# Designing a Minibinder against an ABM Domain: Reading an Interface One Substitution at a Time

## The target surface

The binder covers a mixed surface: helical segments that offer lysines, a glutamate and greasy side chains, the ends of neighbouring strands, and a proline-rich loop between them. This surface belongs to an ABM domain-containing protein from Burkholderiales, a fold family named after antibiotic biosynthesis monooxygenases. Every structure and every outcome below is computed, and no binding has been measured in the laboratory.

Target sequence: MNITRINTFVAKDGMEKSLREFLVSIVPLVEQSQGCASCQLLQNQHKPNEFILIEAWDSVSAHKASLKNIPPEKFSVVAPMLANPPTGSYYAAQI

Starting minibinder, 85 residues: SKEYVRIIFVDAKKGDDVTEILIAILHEEDDDGKKYYKAILLKIVNDNPWFLGELRARSLEELIEKIREYAKEKGLDLDLEELEE

Computed backbone of the complex, before any changes:
């Protein structure tokens, strides 16, 4: 059974383009992770500073393990672009 | 140039609260070409790494001690057994 993770990123004012470029660079790293079936980056049409990643994973554990696969420096680079720590939740399909 | 030495999750305890820290250790060169070790410390928040800080030392042994000092200053009980192997 696949798990969907919705991960939300909110840019500081003026950082929308920088955050988008960062997230674009992250998508292939997420997609290449063991247990990832897909990763899609979306921007809120009414709140351009808000972005989400919609991720399909084989399991919650697969997503948690994937965090080691992202170059750790990327997290220090992105932190000043964000208004707050990203938020995320896991969802299981009901139908 | 850089080399990843270690990337591990460790449990961090502060009172009754338990969370995870991702510790990444790299070996790289400074602007003068001298090699050093660097630790990047990331708190796991909503299963996302969140940057806490960066530590540097000329040796791995010294870096691990700095990580212990960092944890002590923050009141964190870190399980560093895996780093000491």
């Amino acid at each position: 059974m696949n798990i969907t993770r919705i991960n939300t990123f909110v840019a500081k004012d003026g950082m929308e383009k920088s955050l988008r470029e960062f997230l674009v660079s992250i998508v292939p790293l997420v997609e290449q992770s063991q247990g990832c079936a897909s990763c899609q980056l979306l921007q809120n049409q009414h709140k351009p500073n808000e972005f989400i990643l919609i991720e399909a994973w084989d399991s919650v554990s697969a997503h948690k393990a994937s965090l080691k696969n992202i170059p750790p420096e990327k997290f220090s680079v992105v932190a000043p672009m964000l208004a707050n720590p990203p938020t995320g939740s896991y969802y299981a399909a009901q139908i | 140039s850089k080399e990843y030495v270690r990337i591990i999750f460790v449990d961090a305890k502060k009172g009754d609260d338990v969370t995870e820290i991702l510790i990444a250790i790299l070996h790289e060169e400074d602007d003068d070409g001298k090699k050093y070790y660097k630790a990047i410390l990331l708190k796991i928040v909503n299963d996302n790494p969140w940057f806490l800080g960066e530590l540097r030392a000329r040796s791995l042994e010294e870096l691990i001690e700095k990580i212990r000092e960092y944890a002590k200053e923050k009141g964190l009980d870190l399980d560093l057994e895996e780093l000491e192997e």

On the target, the helical part of the site includes Lys64, Leu67, Lys68, Pro72, Glu73, Phe75, Ser76 and Ala79. The strands contribute Arg5, Asn7, Thr87, Gly88 and Tyr90, and the loop adds Leu82, Asn84, Pro85 and Pro86.

The binder meets this surface with four strands and a short loop. In strand 1, Lys2 forms a salt bridge with target Glu73, while Phe9 lies against target Leu67 and Lys68. Strand 3 places Ile40 and Leu42 near Pro72, Glu73 and Phe75. The loop residues Asn46 and Asp47 both use their backbones to hydrogen-bond target Arg5. In strand 4, Trp50 fills the area around Ala79, Leu82 and the prolines.

In each trial, substitutions are made in the parent sequence, the best design so far. They are carried forward only if the result becomes the new parent.

## Trial 1: Val45Pro

Val45Pro changes a residue near the end of binder strand 3. The variant scores level with the parent sequence, which stays as it is.

Val45 only grazes target Pro85 and Pro86, and Pro45 has no lasting contact. Other contacts shift in both directions. Binder Phe9 reaches Lys64, and Glu20 and Lys38 gain salt bridges with Lys64 and Glu73. Meanwhile Tyr4 loses its hydrogen bond to Glu73, and Asn46 loses its side-chain bond to the backbone of Pro86 and its contact with Thr87. These gains and losses may roughly cancel.

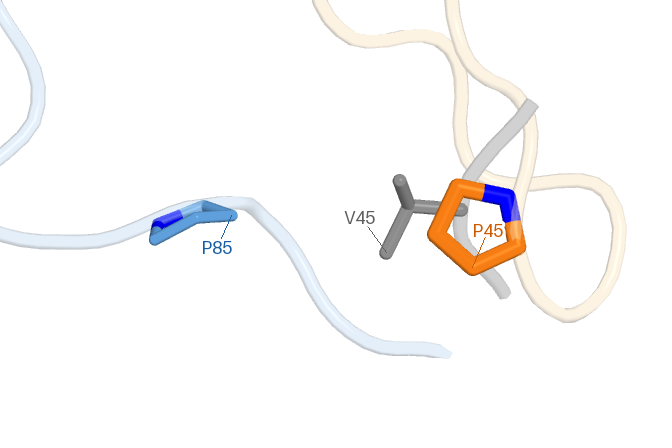
Close-up of Val45Pro, with the old side chain in gray, the new one in orange and target Pro85 in blue. Here and below, any dashes link polar atoms that lie close in one sampled model; the discussion ignores those that don't recur across predictions.

## Trial 2: Leu22Ala/Ala24Arg/Leu26His

Leu22Ala/Ala24Arg/Leu26His alters three alternating positions in binder strand 2. The combination is far inferior to the parent sequence by the score and is not kept.

In the parent, Ala24 rests on target Pro72, Leu22 lightly touches Leu67 and Lys68, and Leu26 lightly touches Glu73. After the change, the model no longer settles on a reliable placement for these residues. Less bulk at 22, a large charge at 24 and a polar ring at 26 could each disturb the strand, but the trial cannot separate them.

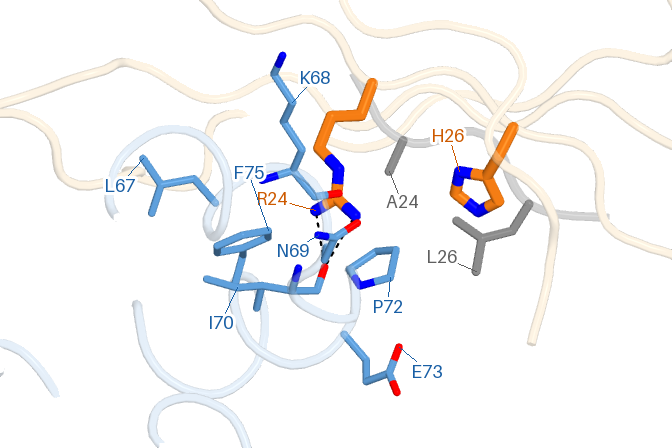
Close-up of Ala24Arg and Leu26His, with target Leu67, Lys68, Pro72, Glu73 and Phe75 among the residues drawn.

## Trial 3: Ser1Asn/Ile44Leu/Asn46Asp

Ser1Asn/Ile44Leu/Asn46Asp touches the binder's first residue, strand 3 and the loop after it. The triple variant is superior by the score and becomes the new parent sequence, so all three substitutions are carried forward.

Residue 1 has no lasting target contact before or after, and residue 44 makes only light ones. The clearest change is at 46. Asp46 keeps the backbone hydrogen bond to Arg5 and the contact with Thr87, but its side chain now bonds to the backbone of Gly88 instead of Pro86. A negative charge near Arg5 plausibly helps. Elsewhere, Phe9 reaches Lys64, Glu20 forms a salt bridge with Lys64, and Leu22 packs against Leu67. The credit belongs to the trio, since no single substitution is isolated.

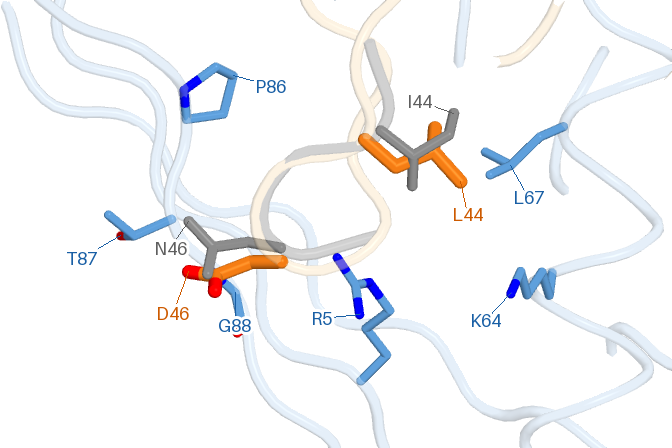
Close-up of Asn46Asp and Ile44Leu, with target Arg5, Lys64, Leu67, Pro86, Thr87 and Gly88.

## Trial 4: Lys2Phe

Lys2Phe replaces a charged residue at the start of strand 1 with an aromatic one. It is predicted to weaken binding, and the parent sequence stands.

Lys2 packs against target Glu73 and pairs with its charge. Phe2 has no lasting target contact, and Leu22 also loses its hold on Leu67. The likely problem is a large hydrophobic ring placed beside an acidic residue, with no greasy partner to cover it.

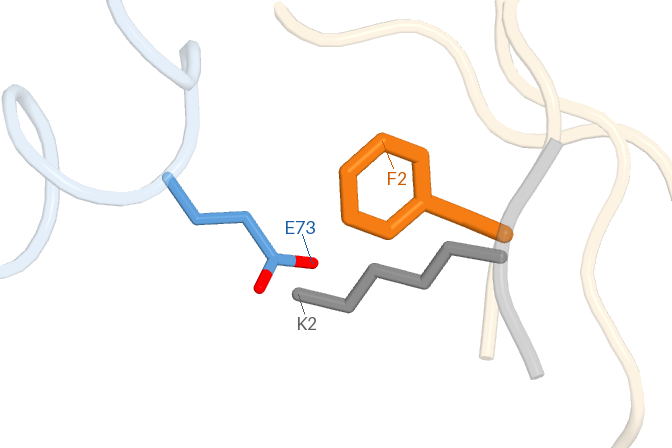
Close-up of Lys2Phe, with target Glu73.

## Trial 5: Asn48His

Asn48His sits at the beginning of strand 4. The variant scores below the parent sequence and is set aside.

Asn48 hydrogen-bonds to target Arg5 and Asn7 while resting on Pro86. His48 keeps Pro86 and adds the target's own Phe9, but both hydrogen bonds disappear. Asp46 also loses Thr87 and its bond to the backbone of Gly88, and Leu22 leaves Leu67. The larger ring probably fits this polar corner less well than the compact amide.

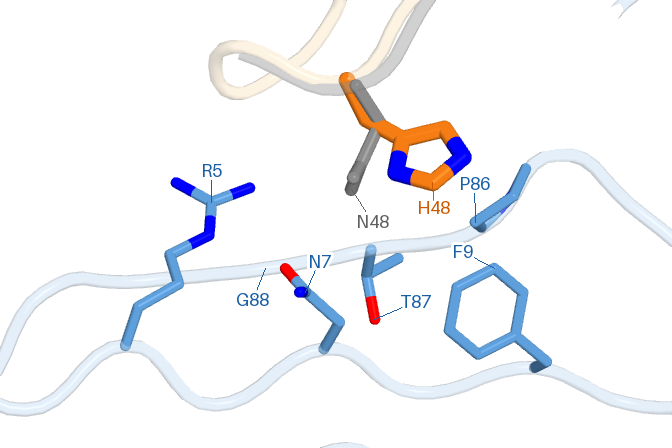
Close-up of Asn48His, with target Arg5, Asn7, Phe9, Pro86, Thr87 and Gly88.

## Trial 6: Leu22Pro

Leu22Pro puts a proline in binder strand 2. By the score it is far inferior, so Leu22 remains in the parent sequence.

Leu22 packs on target Leu67, and Pro22 makes no lasting contact. The damage reaches strand 1, where Ile7 loses Lys68 and Phe9 loses both Lys64 and Leu67. A new salt bridge from Asp47 to Lys64 and a contact between Phe51 and Ala79 do not make up for this. Proline lacks the backbone hydrogen that strands use for pairing, so a disturbed sheet is a plausible cause. The effect depends on position, because Val45Pro is tolerated in strand 3.

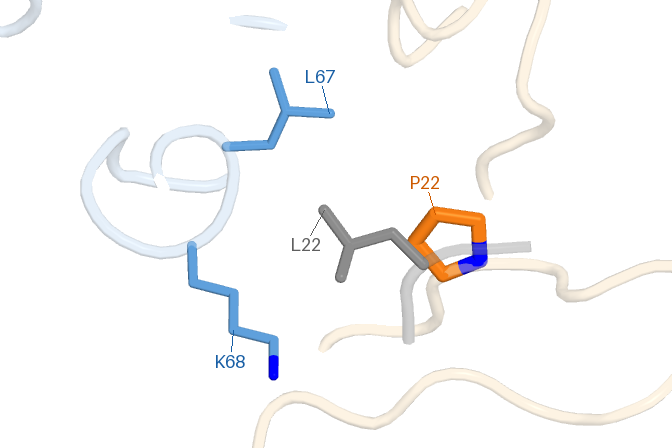
Close-up of Leu22Pro, with target Leu67 and Lys68.

## Trial 7: Glu28His/Leu44Phe/Asp47Glu

Glu28His/Leu44Phe/Asp47Glu combines changes in strand 2, strand 3 and the loop. The result scores far below the parent sequence, and none of the three is kept.

Some local contacts look attractive. His28 removes a negative charge that sits close to target Glu73, Phe44 packs on Leu67, and Glu47 forms a salt bridge with Lys64. Yet Glu47 gives up the contact and hydrogen bond that Asp47 makes with Tyr90, and strand 1 again loses Ile7 on Lys68 and Phe9 on Lys64 and Leu67. The bulkier side chains at 44 and 47 may crowd out Phe9, though the trial does not show which substitution is responsible.

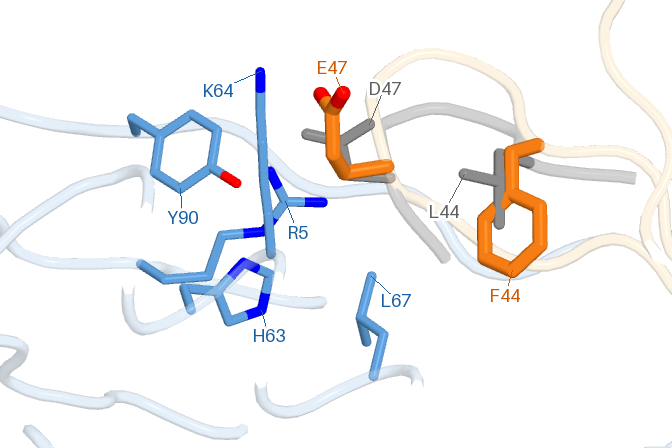
Close-up of Asp47Glu and Leu44Phe, with target Arg5, His63, Lys64, Leu67 and Tyr90.

## Trial 8: Phe51Pro

Phe51Pro replaces an aromatic residue in strand 4, next to Trp50. The variant scores above the parent sequence and takes its place, so Pro51 is carried forward.

Phe51 packs on target Ser76, whereas Pro51 packs on Ala79. Leu22 loses Leu67 and Trp50 loses Asn84, so the list of contacts does not grow. The contacts leave this improvement unexplained.

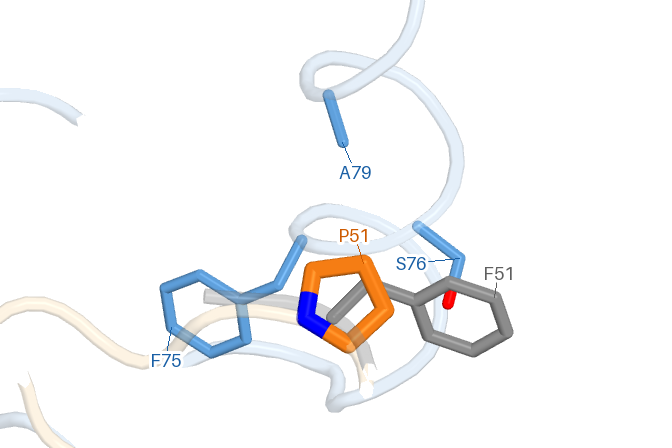
Close-up of Phe51Pro, with target Phe75, Ser76 and Ala79.

## Trial 9: Leu26Lys/Leu44Gln/Pro49Leu

Leu26Lys/Leu44Gln/Pro49Leu spreads across strands 2, 3 and 4. It is predicted to weaken binding by a large margin, and the parent sequence is unchanged.

Lys26 gains a salt bridge with target Glu73, Gln44 still only brushes Leu67, and Leu49 keeps the contacts of Pro49 with Leu67 and Phe75. The losses lie elsewhere: Lys2 no longer pairs with Glu73, Glu20 no longer pairs with Lys64, and Phe9 leaves Lys64. One new ion pair thus arrives as two others vanish, which may be part of the cost. The share of each substitution is unknown.

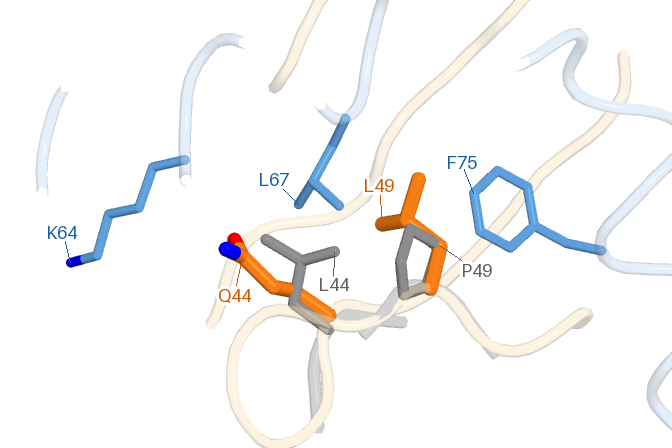
Close-up of Pro49Leu and Leu44Gln, with target Lys64, Leu67 and Phe75.

## Trial 10: Phe9His

Phe9His exchanges one aromatic ring for another in the middle of strand 1. The histidine variant is inferior by the score, and Phe9 stays.

Phe9 covers target Lys64, Leu67 and Lys68, while His9 holds only Lys68. Leu44 moves onto Leu67 and Asp47 onto Lys64, without restoring the score. A smaller, more polar ring is probably a poorer match for Leu67 and the greasy parts of the lysine side chains.

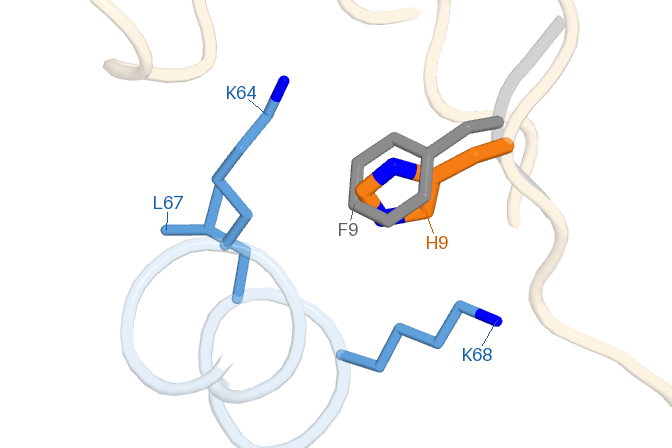
Close-up of Phe9His, with target Lys64, Leu67 and Lys68.

## Trial 11: Ser59Thr

Ser59Thr adds a methyl group in a binder loop. The score is essentially unmoved, and the parent sequence is retained.

Neither Ser59 nor Thr59 has a lasting target contact, and no contact changes elsewhere. A small change away from the interface would be expected to matter little.

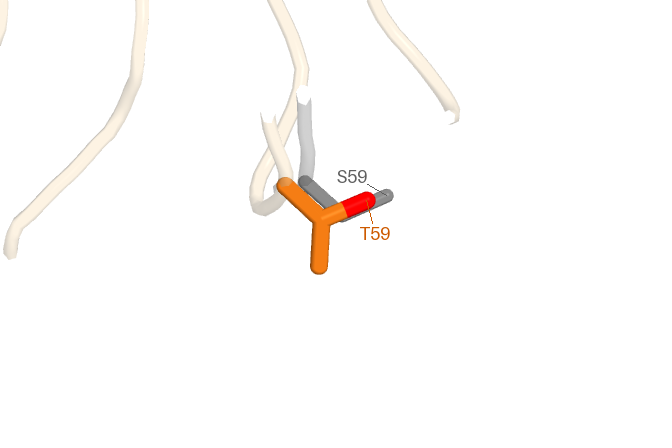
Close-up of Ser59Thr, where no target residue is close enough to be drawn.

## Trial 12: Val45Glu

Val45Glu returns to the end of strand 3, this time with a negative charge. The variant matches the parent sequence by the score and is not adopted.

Both Val45 and Glu45 only skim target Pro86, and Asp47 gains a contact with Lys64. The charge has no partner here, so its small effect is unsurprising.

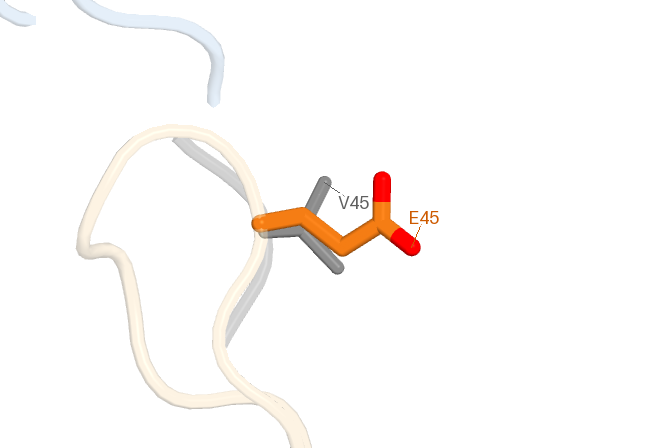
Close-up of Val45Glu, where no target residue is close enough to be drawn.

## Trial 13: Glu20Gln/Leu42Ile/Leu44Ile

Glu20Gln/Leu42Ile/Leu44Ile neutralizes a charge in strand 2 and reshapes two leucines in strand 3, returning residue 44 to its starting identity. The variant scores far below the parent sequence, which remains in place.

Glu20 pairs with target Lys64, and uncharged Gln20 has no lasting contact. Ile42 still packs on Phe75, and Ile44 packs on Leu67 more firmly than Leu44 does. Phe9 loses Lys64 and Asp46 loses its packing on Gly88, while Asp47 gains Lys64. The missing charge at 20 is a reasonable suspect, but the three substitutions arrive together.

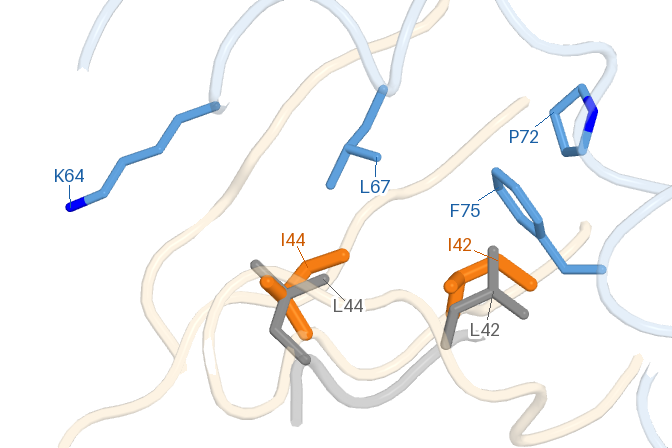
Close-up of Leu42Ile and Leu44Ile, with target Lys64, Leu67, Pro72 and Phe75.

## Trial 14: Phe9Asn/Val45Pro

Phe9Asn/Val45Pro pairs a new residue in strand 1 with a proline already seen in strand 3. Together they are predicted to weaken binding, and neither is carried forward.

Asn9 only grazes target Lys68, where Phe9 covers Lys64, Leu67 and Lys68. Pro45 has no lasting contact. Asp47 gains a backbone hydrogen bond to Arg5 and a salt bridge with Lys64, and Leu22 gains Lys68, but Asp46 loses Thr87 and Gly88. Since Val45Pro alone is neutral in an earlier parent, the loss of the large ring at 9 is the likelier cause.

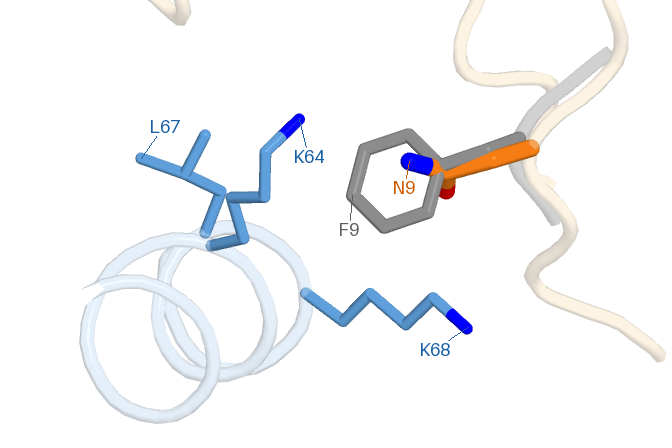
Close-up of Phe9Asn, with target Lys64, Leu67 and Lys68.

## Trial 15: Lys2Glu/Tyr4Asn

Lys2Glu/Tyr4Asn changes two neighbours on the same edge of strand 1. The pair scores about the same as the parent sequence, which is kept.

Lys2 gives up its salt bridge with target Glu73, and Tyr4 gives up both Pro72 and a hydrogen bond to Glu73. Neither replacement has a lasting contact. In the model, then, these contacts appear dispensable. This also refines the reading of Lys2Phe: a polar residue without a partner may be easier to accommodate at 2 than a greasy one.

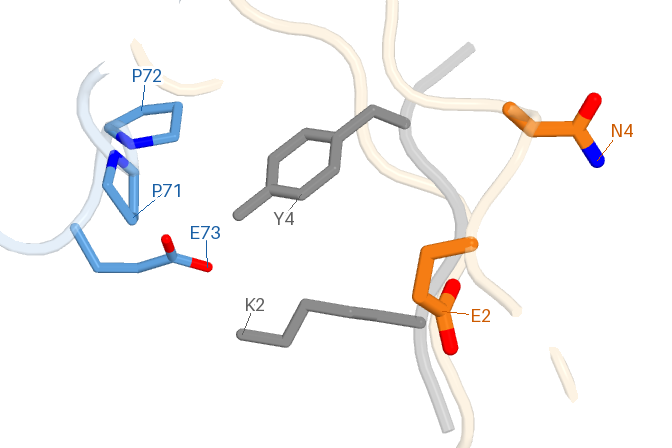
Close-up of Tyr4Asn and Lys2Glu, with target Pro71, Pro72 and Glu73.

## Trial 16: Glu20Met/Leu22His

Glu20Met/Leu22His alters two positions in strand 2. The double variant is far inferior by the score, and the parent sequence holds.

Met20 cannot pair with target Lys64 as Glu20 does. His22 moves from a light touch on Leu67 and Lys68 to packing on Pro72. Phe9 loses Lys64, though Asp47 gains it. Removing the charge at 20 and the greasy side chain at 22 may both hurt, and the trial cannot divide the blame.

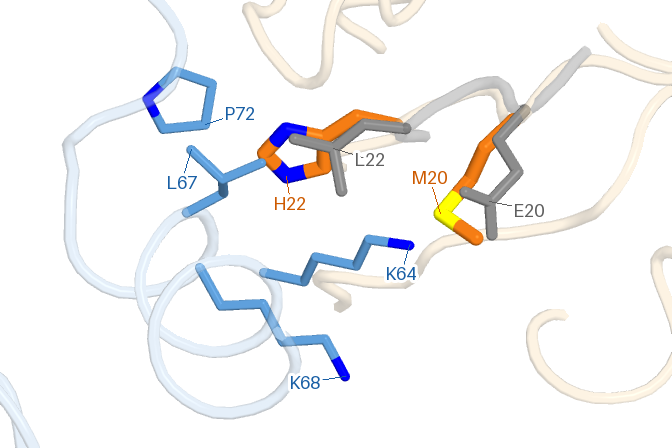
Close-up of Leu22His and Glu20Met, with target Lys64, Leu67, Lys68 and Pro72.

## Trial 17: Tyr4Ile/Val45Ile

Tyr4Ile/Val45Ile places isoleucine in strand 1 and near the end of strand 3. The pair is predicted to strengthen binding, and both substitutions enter the new parent sequence.

Ile4 loses the contact of Tyr4 with target Pro72 and its hydrogen bond to Glu73. Ile45, by contrast, packs on Pro85, where Val45 only skims Pro86. A slightly larger greasy side chain probably suits the proline loop better, but the gain belongs to the pair.

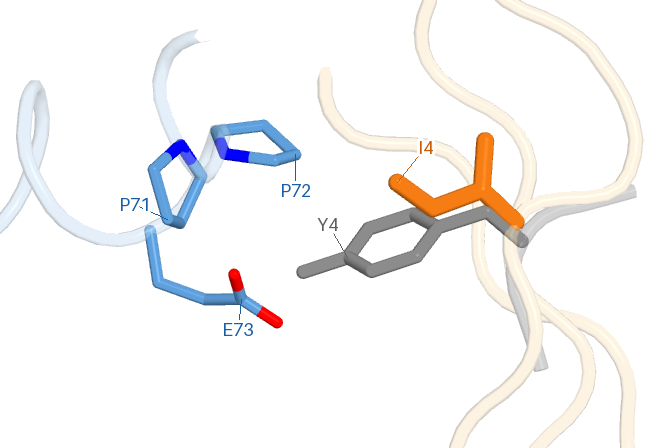
Close-up of Tyr4Ile, with target Pro71, Pro72 and Glu73.

## Trial 18: Ile7Val

Ile7Val trims one carbon from a strand 1 side chain. It scores on a par with the parent sequence, so Ile7 stays.

Both Ile7 and Val7 pack on target Lys68, and no other contact changes. The smaller side chain seems to do the same job.

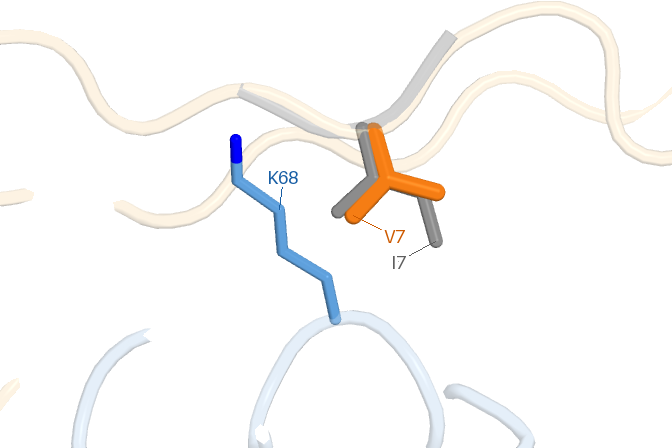
Close-up of Ile7Val, with target Lys68.

## The final design

The best design overall is the parent sequence that emerges from Tyr4Ile/Val45Ile. It also carries Ser1Asn, Ile44Leu, Asn46Asp and Phe51Pro, and it scores far above the starting design, with a confidently modelled interface.

Final sequence: NKEIVRIIFVDAKKGDDVTEILIAILHEEDDDGKKYYKAILLKLIDDNPWPLGELRARSLEELIEKIREYAKEKGLDLDLEELEE

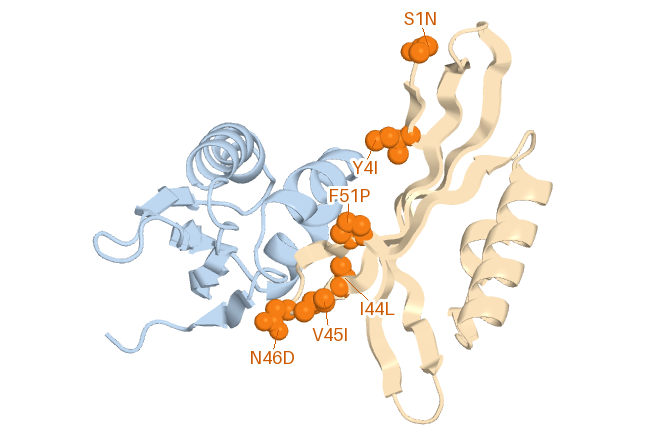
The whole final complex, with the target in pale blue, the binder in pale orange, and the side chains that differ from the start as orange spheres.

## What this target wants from a binder

The predictions favor a large hydrophobic aromatic residue at binder position 9, over target Lys64, Leu67 and Lys68. Histidine scores lower there, and so does asparagine when paired with Val45Pro. Nearby, an acidic residue at 20 can pair with Lys64. Both variants that remove this charge score far lower, although each includes other substitutions.

Around target Arg5, Asn7 and Gly88, they favor compact polar side chains: Asn48, and probably Asp46, which arrives in a successful trio. Asp47 adds a hydrogen bond to Tyr90, and its longer relative glutamate appears only in a failing combination.

Greasy side chains suit the rest of the site. Leu42 and Pro49 meet Phe75, Trp50 covers Ala79, Leu82 and the prolines, and Ile45 reaches Pro85. Trp50 is never varied, so its importance is inferred from contacts alone. Position 45 is forgiving, since proline and glutamate are both neutral there. Pro51 is favored over phenylalanine for reasons the contacts do not reveal.

Near target Glu73, Lys2 offers a matching charge, but the model does not depend on it. What the predictions advise against is phenylalanine at 2, proline at 22 and, more tentatively, polar or bulky replacements along the middle of strand 2. A new contact is no guarantee of a better score: several variants gain a salt bridge or a packing partner and still fall, often as Phe9 loses its place.